# A minibinder against an archaeal manganese transport regulator

The binder covers a largely helical surface on an archaeal manganese transport regulator, where nonpolar side chains lie beside serines, a threonine and a few charged groups.

Target sequence: MESASVDEYLEALWEIMSRGRPPARVKEVSEALGVAPPSAVQMLSKMNSRGLVRYGRGSGVRFTAEGRRKARALVRNHRLIEVLLVKVVGISPEEIEHVACSAEHHISERTADAICAFLGHPRTCPHGKEIPRGKCCP

The starting minibinder has 69 residues and meets this surface mainly through helices 1, 3 and 4.

Starting sequence: DARRRRQRLKPLAYFLENDGPYDEASFRAFVAANGISPADAAIFARMYDLFKDPEFLELLRFIYRELQA

Backbone model:
């Protein structure tokens, strides 16, 4: 893996800040993604310029509203696809991670909501993590 | 294993290979012929409305190919 994508950074930040509190530190991001700290700095600066995060020298990383929205959608898509794969195919959560990671980028919020409703609005994924709620959810 | 995975994919393949509206009698016949459990059959019967969504169909085809490898 030569570099991590913007989407991979958004998901890593979601995971870091779900376990702790904002701001996330560059070291935490670089370690979670297995990238060198200078690479993480470069990408976080790019994401800041694109309005996805607030990132500055010494201040750590926080989501903007837009960045949080995008990260939330990616995480939700991932976790809904995991539930779908378990229920439809019946394979172990360990075996589905690659497929879920590859597939999460290809579905819209509309389709994610349809999948969510089909699954009965699950609250947790096969790994025990919370599935972000959508507009479809009671 | 691959054998168990293929058996679990039979209902999915049914819906991916049928291009017409959901036909309950036809699906029930497929379920019986292939020894598909009532729980699995119920899951796929509920997927009927999702098959109208082209993006969902694309997702399922992607998943199907990944799991065939």
């Amino acid at each position: 893996m030569e570099s991590a994508s913007v989407d991979e950074y958004l998901e890593a930040l979601w995971e870091i800040m779900s376990r702790g509190r904002p701001p996330a530190r560059v070291k935490e991001v670089s370690e979670a993604l297995g990238v060198a700290p200078p690479s993480a700095v470069q990408m976080l600066s790019k994401m800041n310029s694109r309005g996805l995060v607030r990132y500055g020298r010494g201040s750590g990383v926080r989501f903007t509203a837009e960045g949080r929205r995008k990260a939330r959608a990616l995480v939700r898509n991932h976790r809904l696809i995991e539930v779908l794969l378990v229920k439809v195919v019946g394979i172990s959560p360990e075996e589905i991670e690659h497929v879920a990671c590859s597939a999460e980028h290809h579905i819209s919020e509309r389709t994610a909501d349809a999948i969510c409703a089909f699954l009965g609005h699950p609250r947790t994924c096969p790994h025990g993590k919370e599935i972000p709620r959508g507009k479809c959810c009671p | 294993d691959a054998r168990r995975r293929r058996q679990r994919l039979k209902p999915l393949a049914y819906f991916l290979e049928n291009d017409g509206p959901y036909d309950e009698a036809s699906f029930r016949a497929f379920v019986a012929a292939n020894g598909i459990s009532p729980a699995d059959a119920a899951i796929f019967a509920r997927m009927y409305d999702l098959f109208k969504d082209p993006e969902f169909l694309e997702l399922l085809r992607f998943i199907y190919r990944e799991l065939q490898a």

All structures here are modelled, and every verdict on binding is a prediction drawn from them, not a measurement. Each design is made from the best one so far, the incumbent, and its changes are carried forward only if it takes that place. Target residues are labelled as such; all others belong to the binder.

## Helix 3 and the flanking contacts

The first design changes R to E at position 8, F to I at position 56 and I to V at position 63, where the original residues rest on target V89, I115 and L85, respectively. At first pass, the combination seems to hurt predicted binding. No reliable pose emerges. The charge reversal or the smaller nonpolar side chains could be responsible.

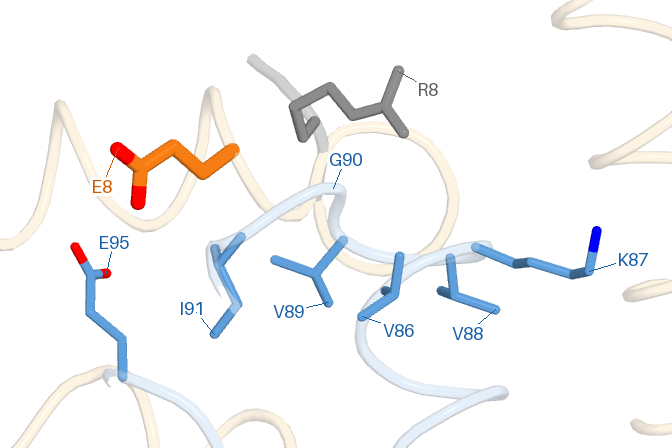
R to E at position 8, overlaid on the earlier pose near target V89 and E95, with the old side chain gray, the new one orange and target residues blue. Dashes in these pictures mark polar contacts in a single prediction; the text goes by what most predictions agree on, which may be fewer bonds.

The next combines I to L at position 43, R to Y at position 46 and D to P at position 53. I43 grazes target K87, V88 and F118; R46 lies against target F118 and hydrogen-bonds to its backbone; D53 hydrogen-bonds to target T111. Of the two designs, the incumbent is by far the better predicted binder. The variant cannot be placed with confidence, perhaps because two hydrogen-bonding residues are replaced at once.

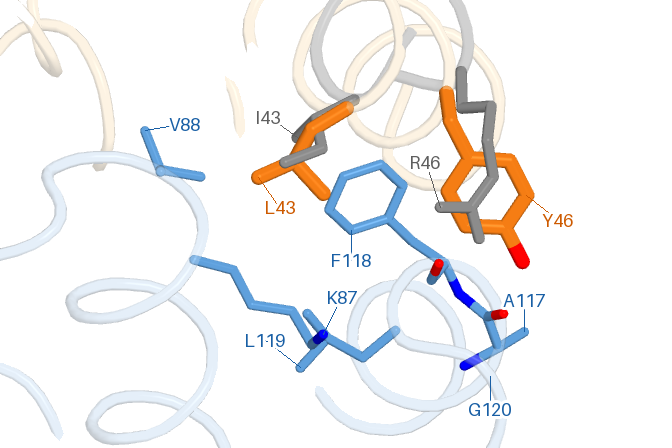
I to L at position 43 and R to Y at position 46, overlaid on the earlier pose near target V88 and F118.

M to W at position 47 replaces a side chain lying against target F118. Owing to this change, the complex is predicted to weaken. Its pose is uncertain, but a rigid indole may not fit where flexible methionine does.

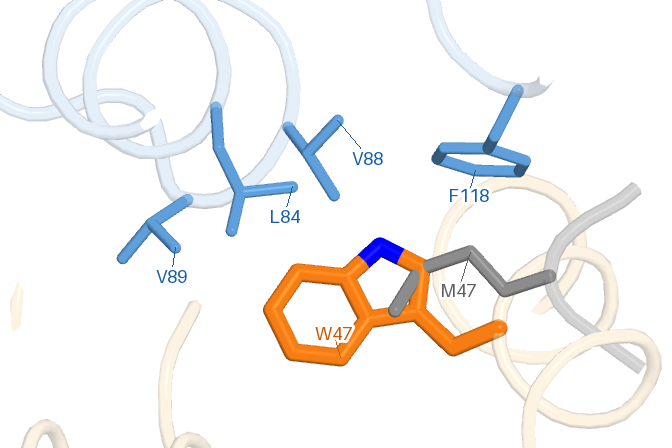
M to W at position 47, with target V88 and F118.

F to V at position 44 removes a ring that touches target V88. Scoring suggests essentially unchanged binding in the model, and the incumbent stays. Valine makes no lasting contact and R5 loses its salt bridge to target E95, while L59 and I63 gain contacts with target A103 and V99, respectively. These shifts may offset one another.

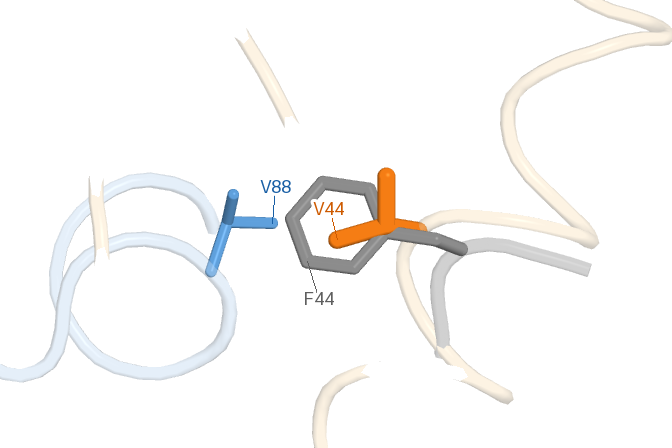
F to V at position 44, beside target V88.

## Helix 4 along target V99 and S102

E to L at position 66 alters a residue resting on target V99. On a first look, it seems neutral for predicted binding and is not kept. Leucine holds the same contact, while F62 reaches target H106 and I63 reaches target V99. Extra nonpolar contact here apparently adds little.

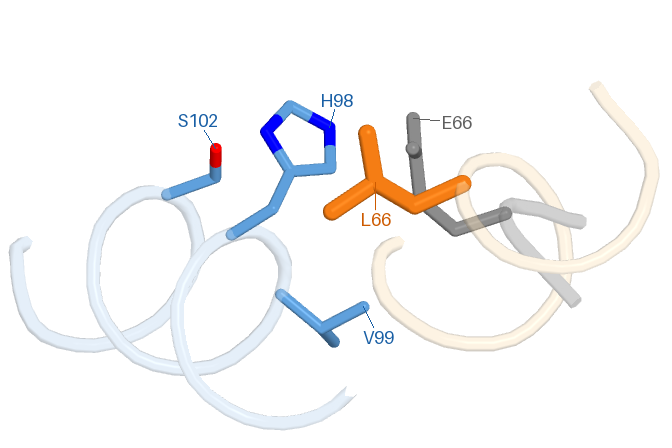
E to L at position 66, with target H98, V99 and S102.

Another design changes D to S at position 1, P to A at position 11 and F to H at position 62. Of these, only F62 has steady contacts, with target S102 and A103. Between incumbent and variant, the better predicted binder is the variant, which becomes the incumbent with all three changes.

H62 retains that packing and hydrogen-bonds to both the side chain and backbone of target S102. Elsewhere, R8 bonds to the backbone of target V86 and I63 meets target V99. A polar ring plausibly suits the serine, and removing proline may steady helix 1, but neither effect is isolated.

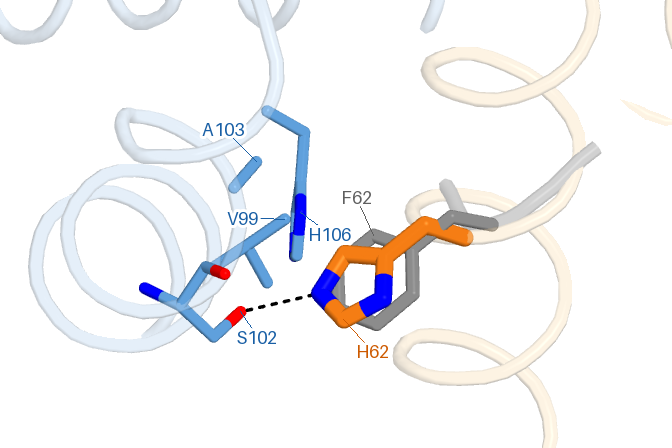
F to H at position 62, with target S102, A103 and H106.

## The surface around target V88, T111 and F118

M to A at position 47 shortens a residue that now spans target V88 and F118. With this change, the modelled complex weakens. Alanine reaches only target F118, and L9 loses target V89. A new salt bridge from D53 to target R110 apparently does not make up for the missing packing.

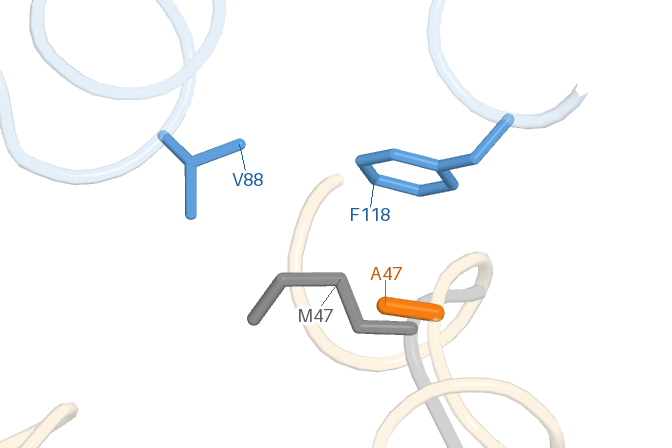
M to A at position 47, with target V88 and F118.

D to K at position 53 reverses the charge of the loop residue bonded to target T111. Scoring suggests poorer predicted binding. Lysine lies against target A114 without that bond. Although I43 gains target V88, R5 loses target I91 and R8 loses its bonds to the backbone of target V86 and K87. A short hydrogen-bond acceptor probably suits this site better.

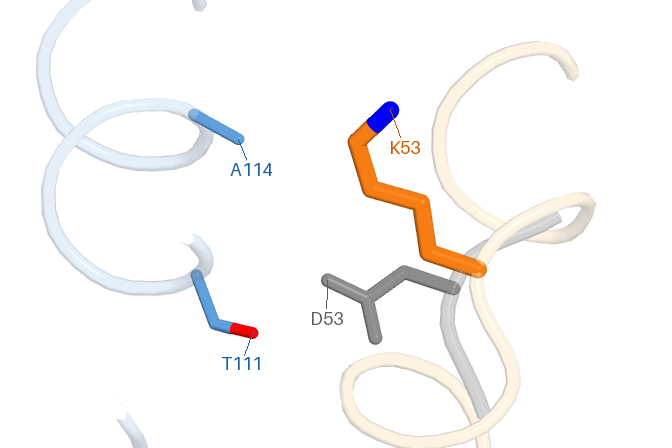
D to K at position 53, with target T111 and A114.

F to Y at position 44, M to H at position 47 and F to W at position 56 come together. F44 touches target V88, M47 target V88 and F118, and F56 target I115. At first pass, the set seems to hurt predicted binding severely. No dependable pose remains; added polarity and bulk may both be unwelcome on this nonpolar patch.

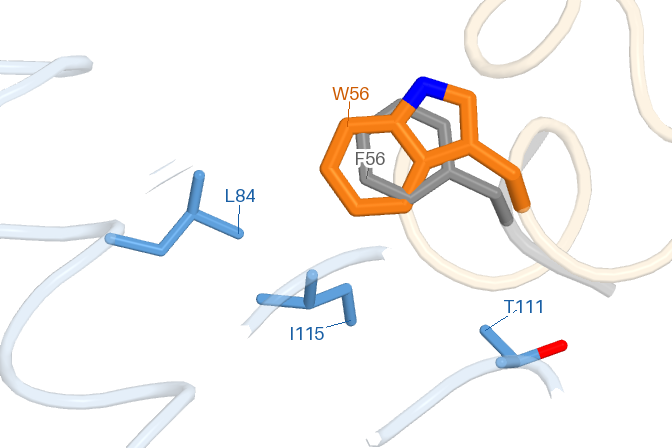
F to W at position 56, with target L84, T111 and I115.

L to M at position 60 concerns a helix 4 residue with no consistent target contact. Of the pair, the variant is predicted to bind better, and it becomes the incumbent. Methionine just brushes target L84 and V88, while R5 loses target I91 and R8 its bond to the backbone of target K87. A flexible chain may fit the margin of the interface better, though such light contacts are a thin explanation.

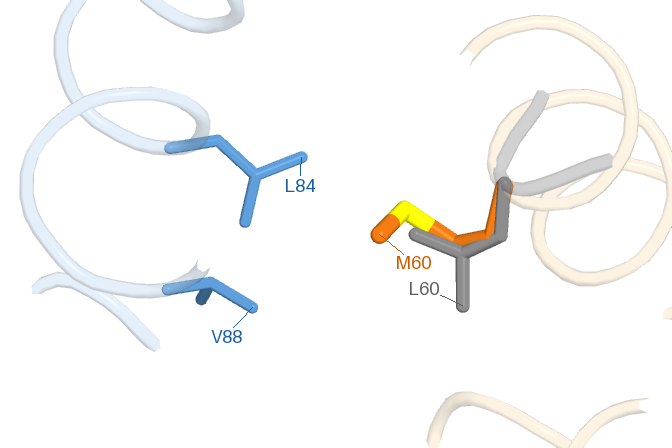
L to M at position 60, with target L84 and V88.

The next design changes R to V at position 8, L to V at position 9 and M to Y at position 47. R8 and L9 touch target V89, R8 also bonds to the backbone of target V86, and M47 spans target V88 and F118. Owing to these changes, the complex is predicted to weaken greatly.

V8 meets target V88, V9 has no steady partner, and Y47 keeps only target F118. Despite some new packing elsewhere, R5 loses its salt bridge, F44 its contact and R46 its hydrogen bond. The binder appears to shift, and no single change can be blamed.

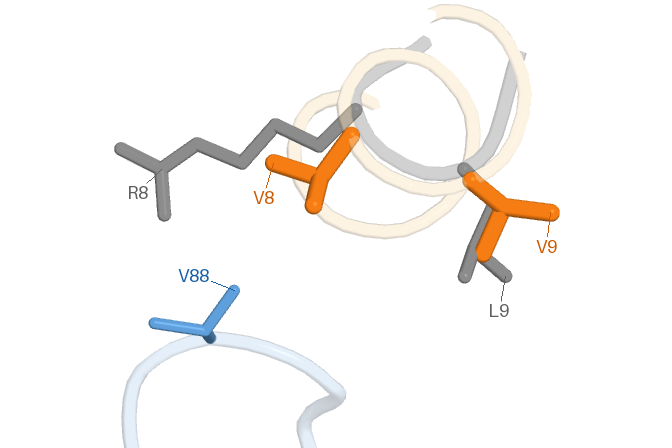
R to V at position 8 and L to V at position 9 near target V88, with the old binder overlaid on the new pose.

## The glutamates of helix 4

E to Y at position 55 replaces a residue that lies against target I107, S108 and T111, hydrogen-bonding to both hydroxyls and to the serine's backbone. Scoring points to poorer predicted binding. Tyrosine keeps only the packing against target T111, and L67 loses target I91. A phenol probably cannot reproduce the carboxylate's network of bonds.

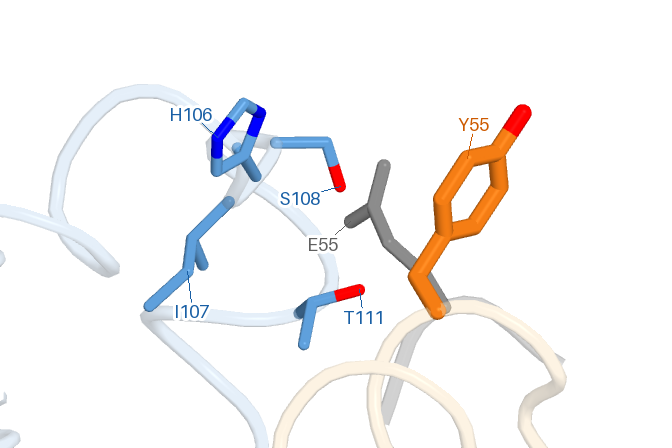
E to Y at position 55, with target I107, S108 and T111.

E to A at position 66 trims a residue that now hydrogen-bonds to target H98 and touches target V99. On a first look, predicted binding seems unaffected, and the incumbent stays. Alanine still touches target V99, so the hydrogen bond appears dispensable.

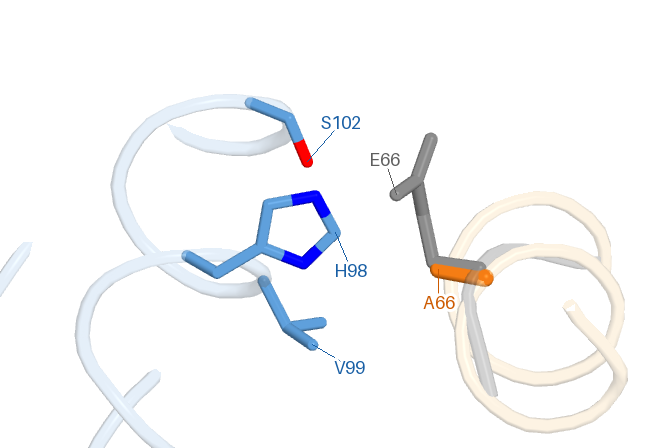
E to A at position 66, with target H98 and V99.

## The nonpolar patch and the helix 2 scaffold

M to Y at position 60 exchanges the side chain that skims target L84 and V88. Of the two, the incumbent is expected to bind better. Tyrosine makes no steady target contact, perhaps because its stiff ring cannot follow methionine's path.

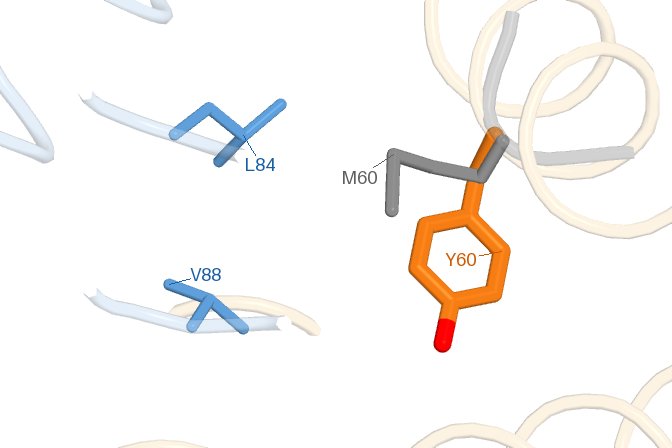
M to Y at position 60, with target L84 and V88.

M to W at position 47 recurs on the present incumbent, where methionine touches target V88 and F118. As a result, the modelled complex weakens sharply. Tryptophan touches both residues too, and R8 moves its backbone hydrogen bond from target V86 to target K87. These contacts do not explain so large a loss; crowding is one possibility.

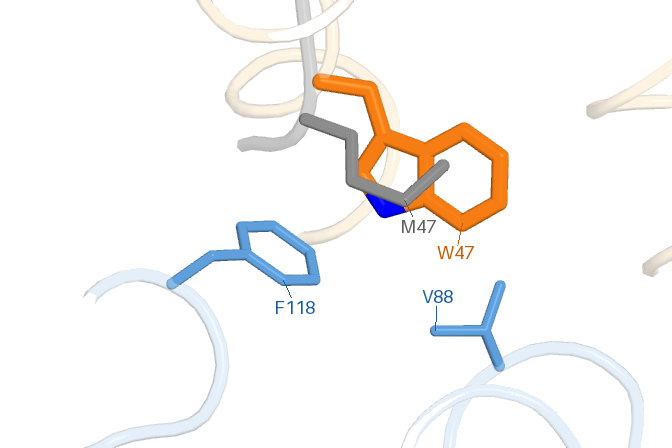
M to W at position 47, beside target V88 and F118.

V to A at position 31 shrinks a helix 2 residue with no steady target contact. Scoring suggests better predicted binding, and this design becomes the incumbent. Alanine has no steady contact either, so the interface offers no explanation, though the binder's own helices may settle more favorably.

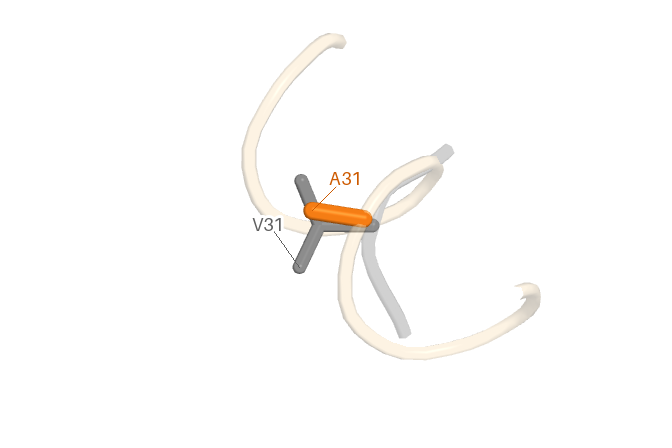
V to A at position 31, with no target residue near enough to draw.

L to I at position 12, A to E at position 25 and M to A at position 47 follow. Only M47 steadily engages the target, at V88 and F118. At first pass, the trio seems to hurt predicted binding. A47 loses target V88 and L67 loses target V89, although I12 gains target V89 and R5, R8 and F56 add contacts. The result agrees with the earlier alanine at position 47, but the other changes may contribute.

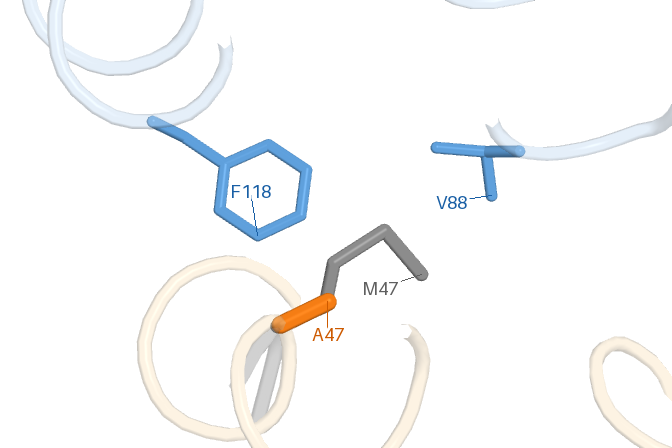
M to A at position 47, near target V88 and F118.

## Polar contacts and the periphery

One design joins D to Y at position 53, E to H at position 55 and H to S at position 62. D53 hydrogen-bonds to target T111, E55 to target S108 and T111, and H62 to target S102. Between the two designs, the prediction favors the incumbent. Y53 lies against target R110, T111 and A114, H55 has no stable partner, and S62 only grazes target S102. The new packing probably cannot replace the lost hydrogen bonds.

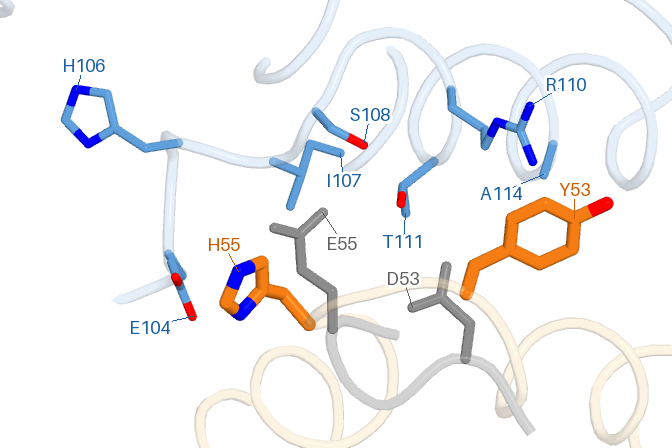
E to H at position 55 and D to Y at position 53, with target S108, R110, T111 and A114.

A to E at position 42 adds a charge at a helix 3 site with no regular target contact. With this change, the complex is predicted to hold about as before, and the incumbent stays. Glutamate finds no steady partner on the target, and H62 loses its bond to the backbone of target S102 at little apparent cost.

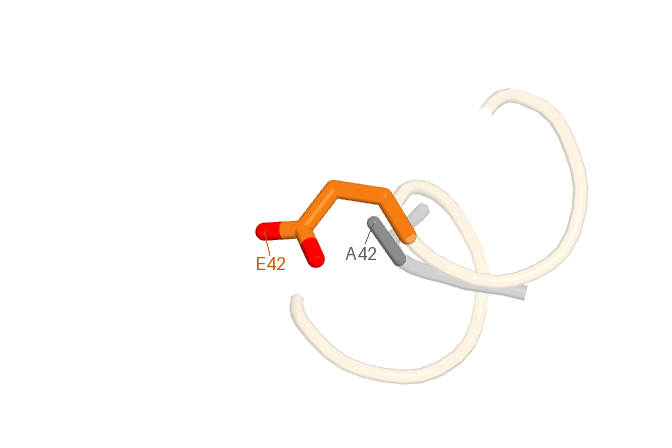
A to E at position 42, with no target residue close enough to show.

## What the target asks of a binder

The best design overall carries D to S at position 1, P to A at position 11, V to A at position 31, L to M at position 60 and F to H at position 62. Its interface is confidently modelled, and it is predicted to bind far better than the start.

Final sequence: SARRRRQRLKALAYFLENDGPYDEASFRAFAAANGISPADAAIFARMYDLFKDPEFLELMRHIYRELQA

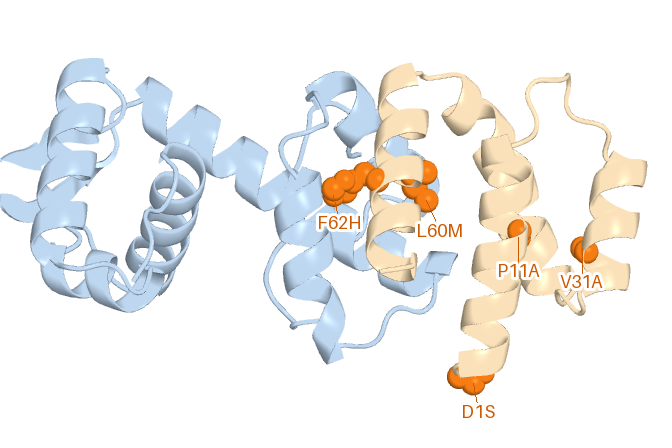
The final complex, with the target pale blue, the binder pale orange and side chains that differ from the start as orange spheres.

The predictions favor close nonpolar packing with flexible side chains near target V88. Methionine is preferred at position 47, where alanine seems too short and tryptophan too bulky, and at position 60, where it outperforms leucine and tyrosine. L50, F56, L59, I63 and L67 extend this packing, R8 and L9 cover target V89, and R5 and R46 bond to target E95 and the backbone of target F118, although none of these is tested alone.

They also favor hydrogen-bond partners for the target's hydroxyls: D53 for target T111, E55 for target S108 and T111, and probably H62 for target S102, though it arrives with other changes. Away from the interface, alanine is preferred to valine at position 31, while positions 42, 44 and 66 tolerate the single changes tried. The predictions argue chiefly against replacing the carboxylates at positions 53 and 55, shortening M47, or placing large rings at positions 47 and 60.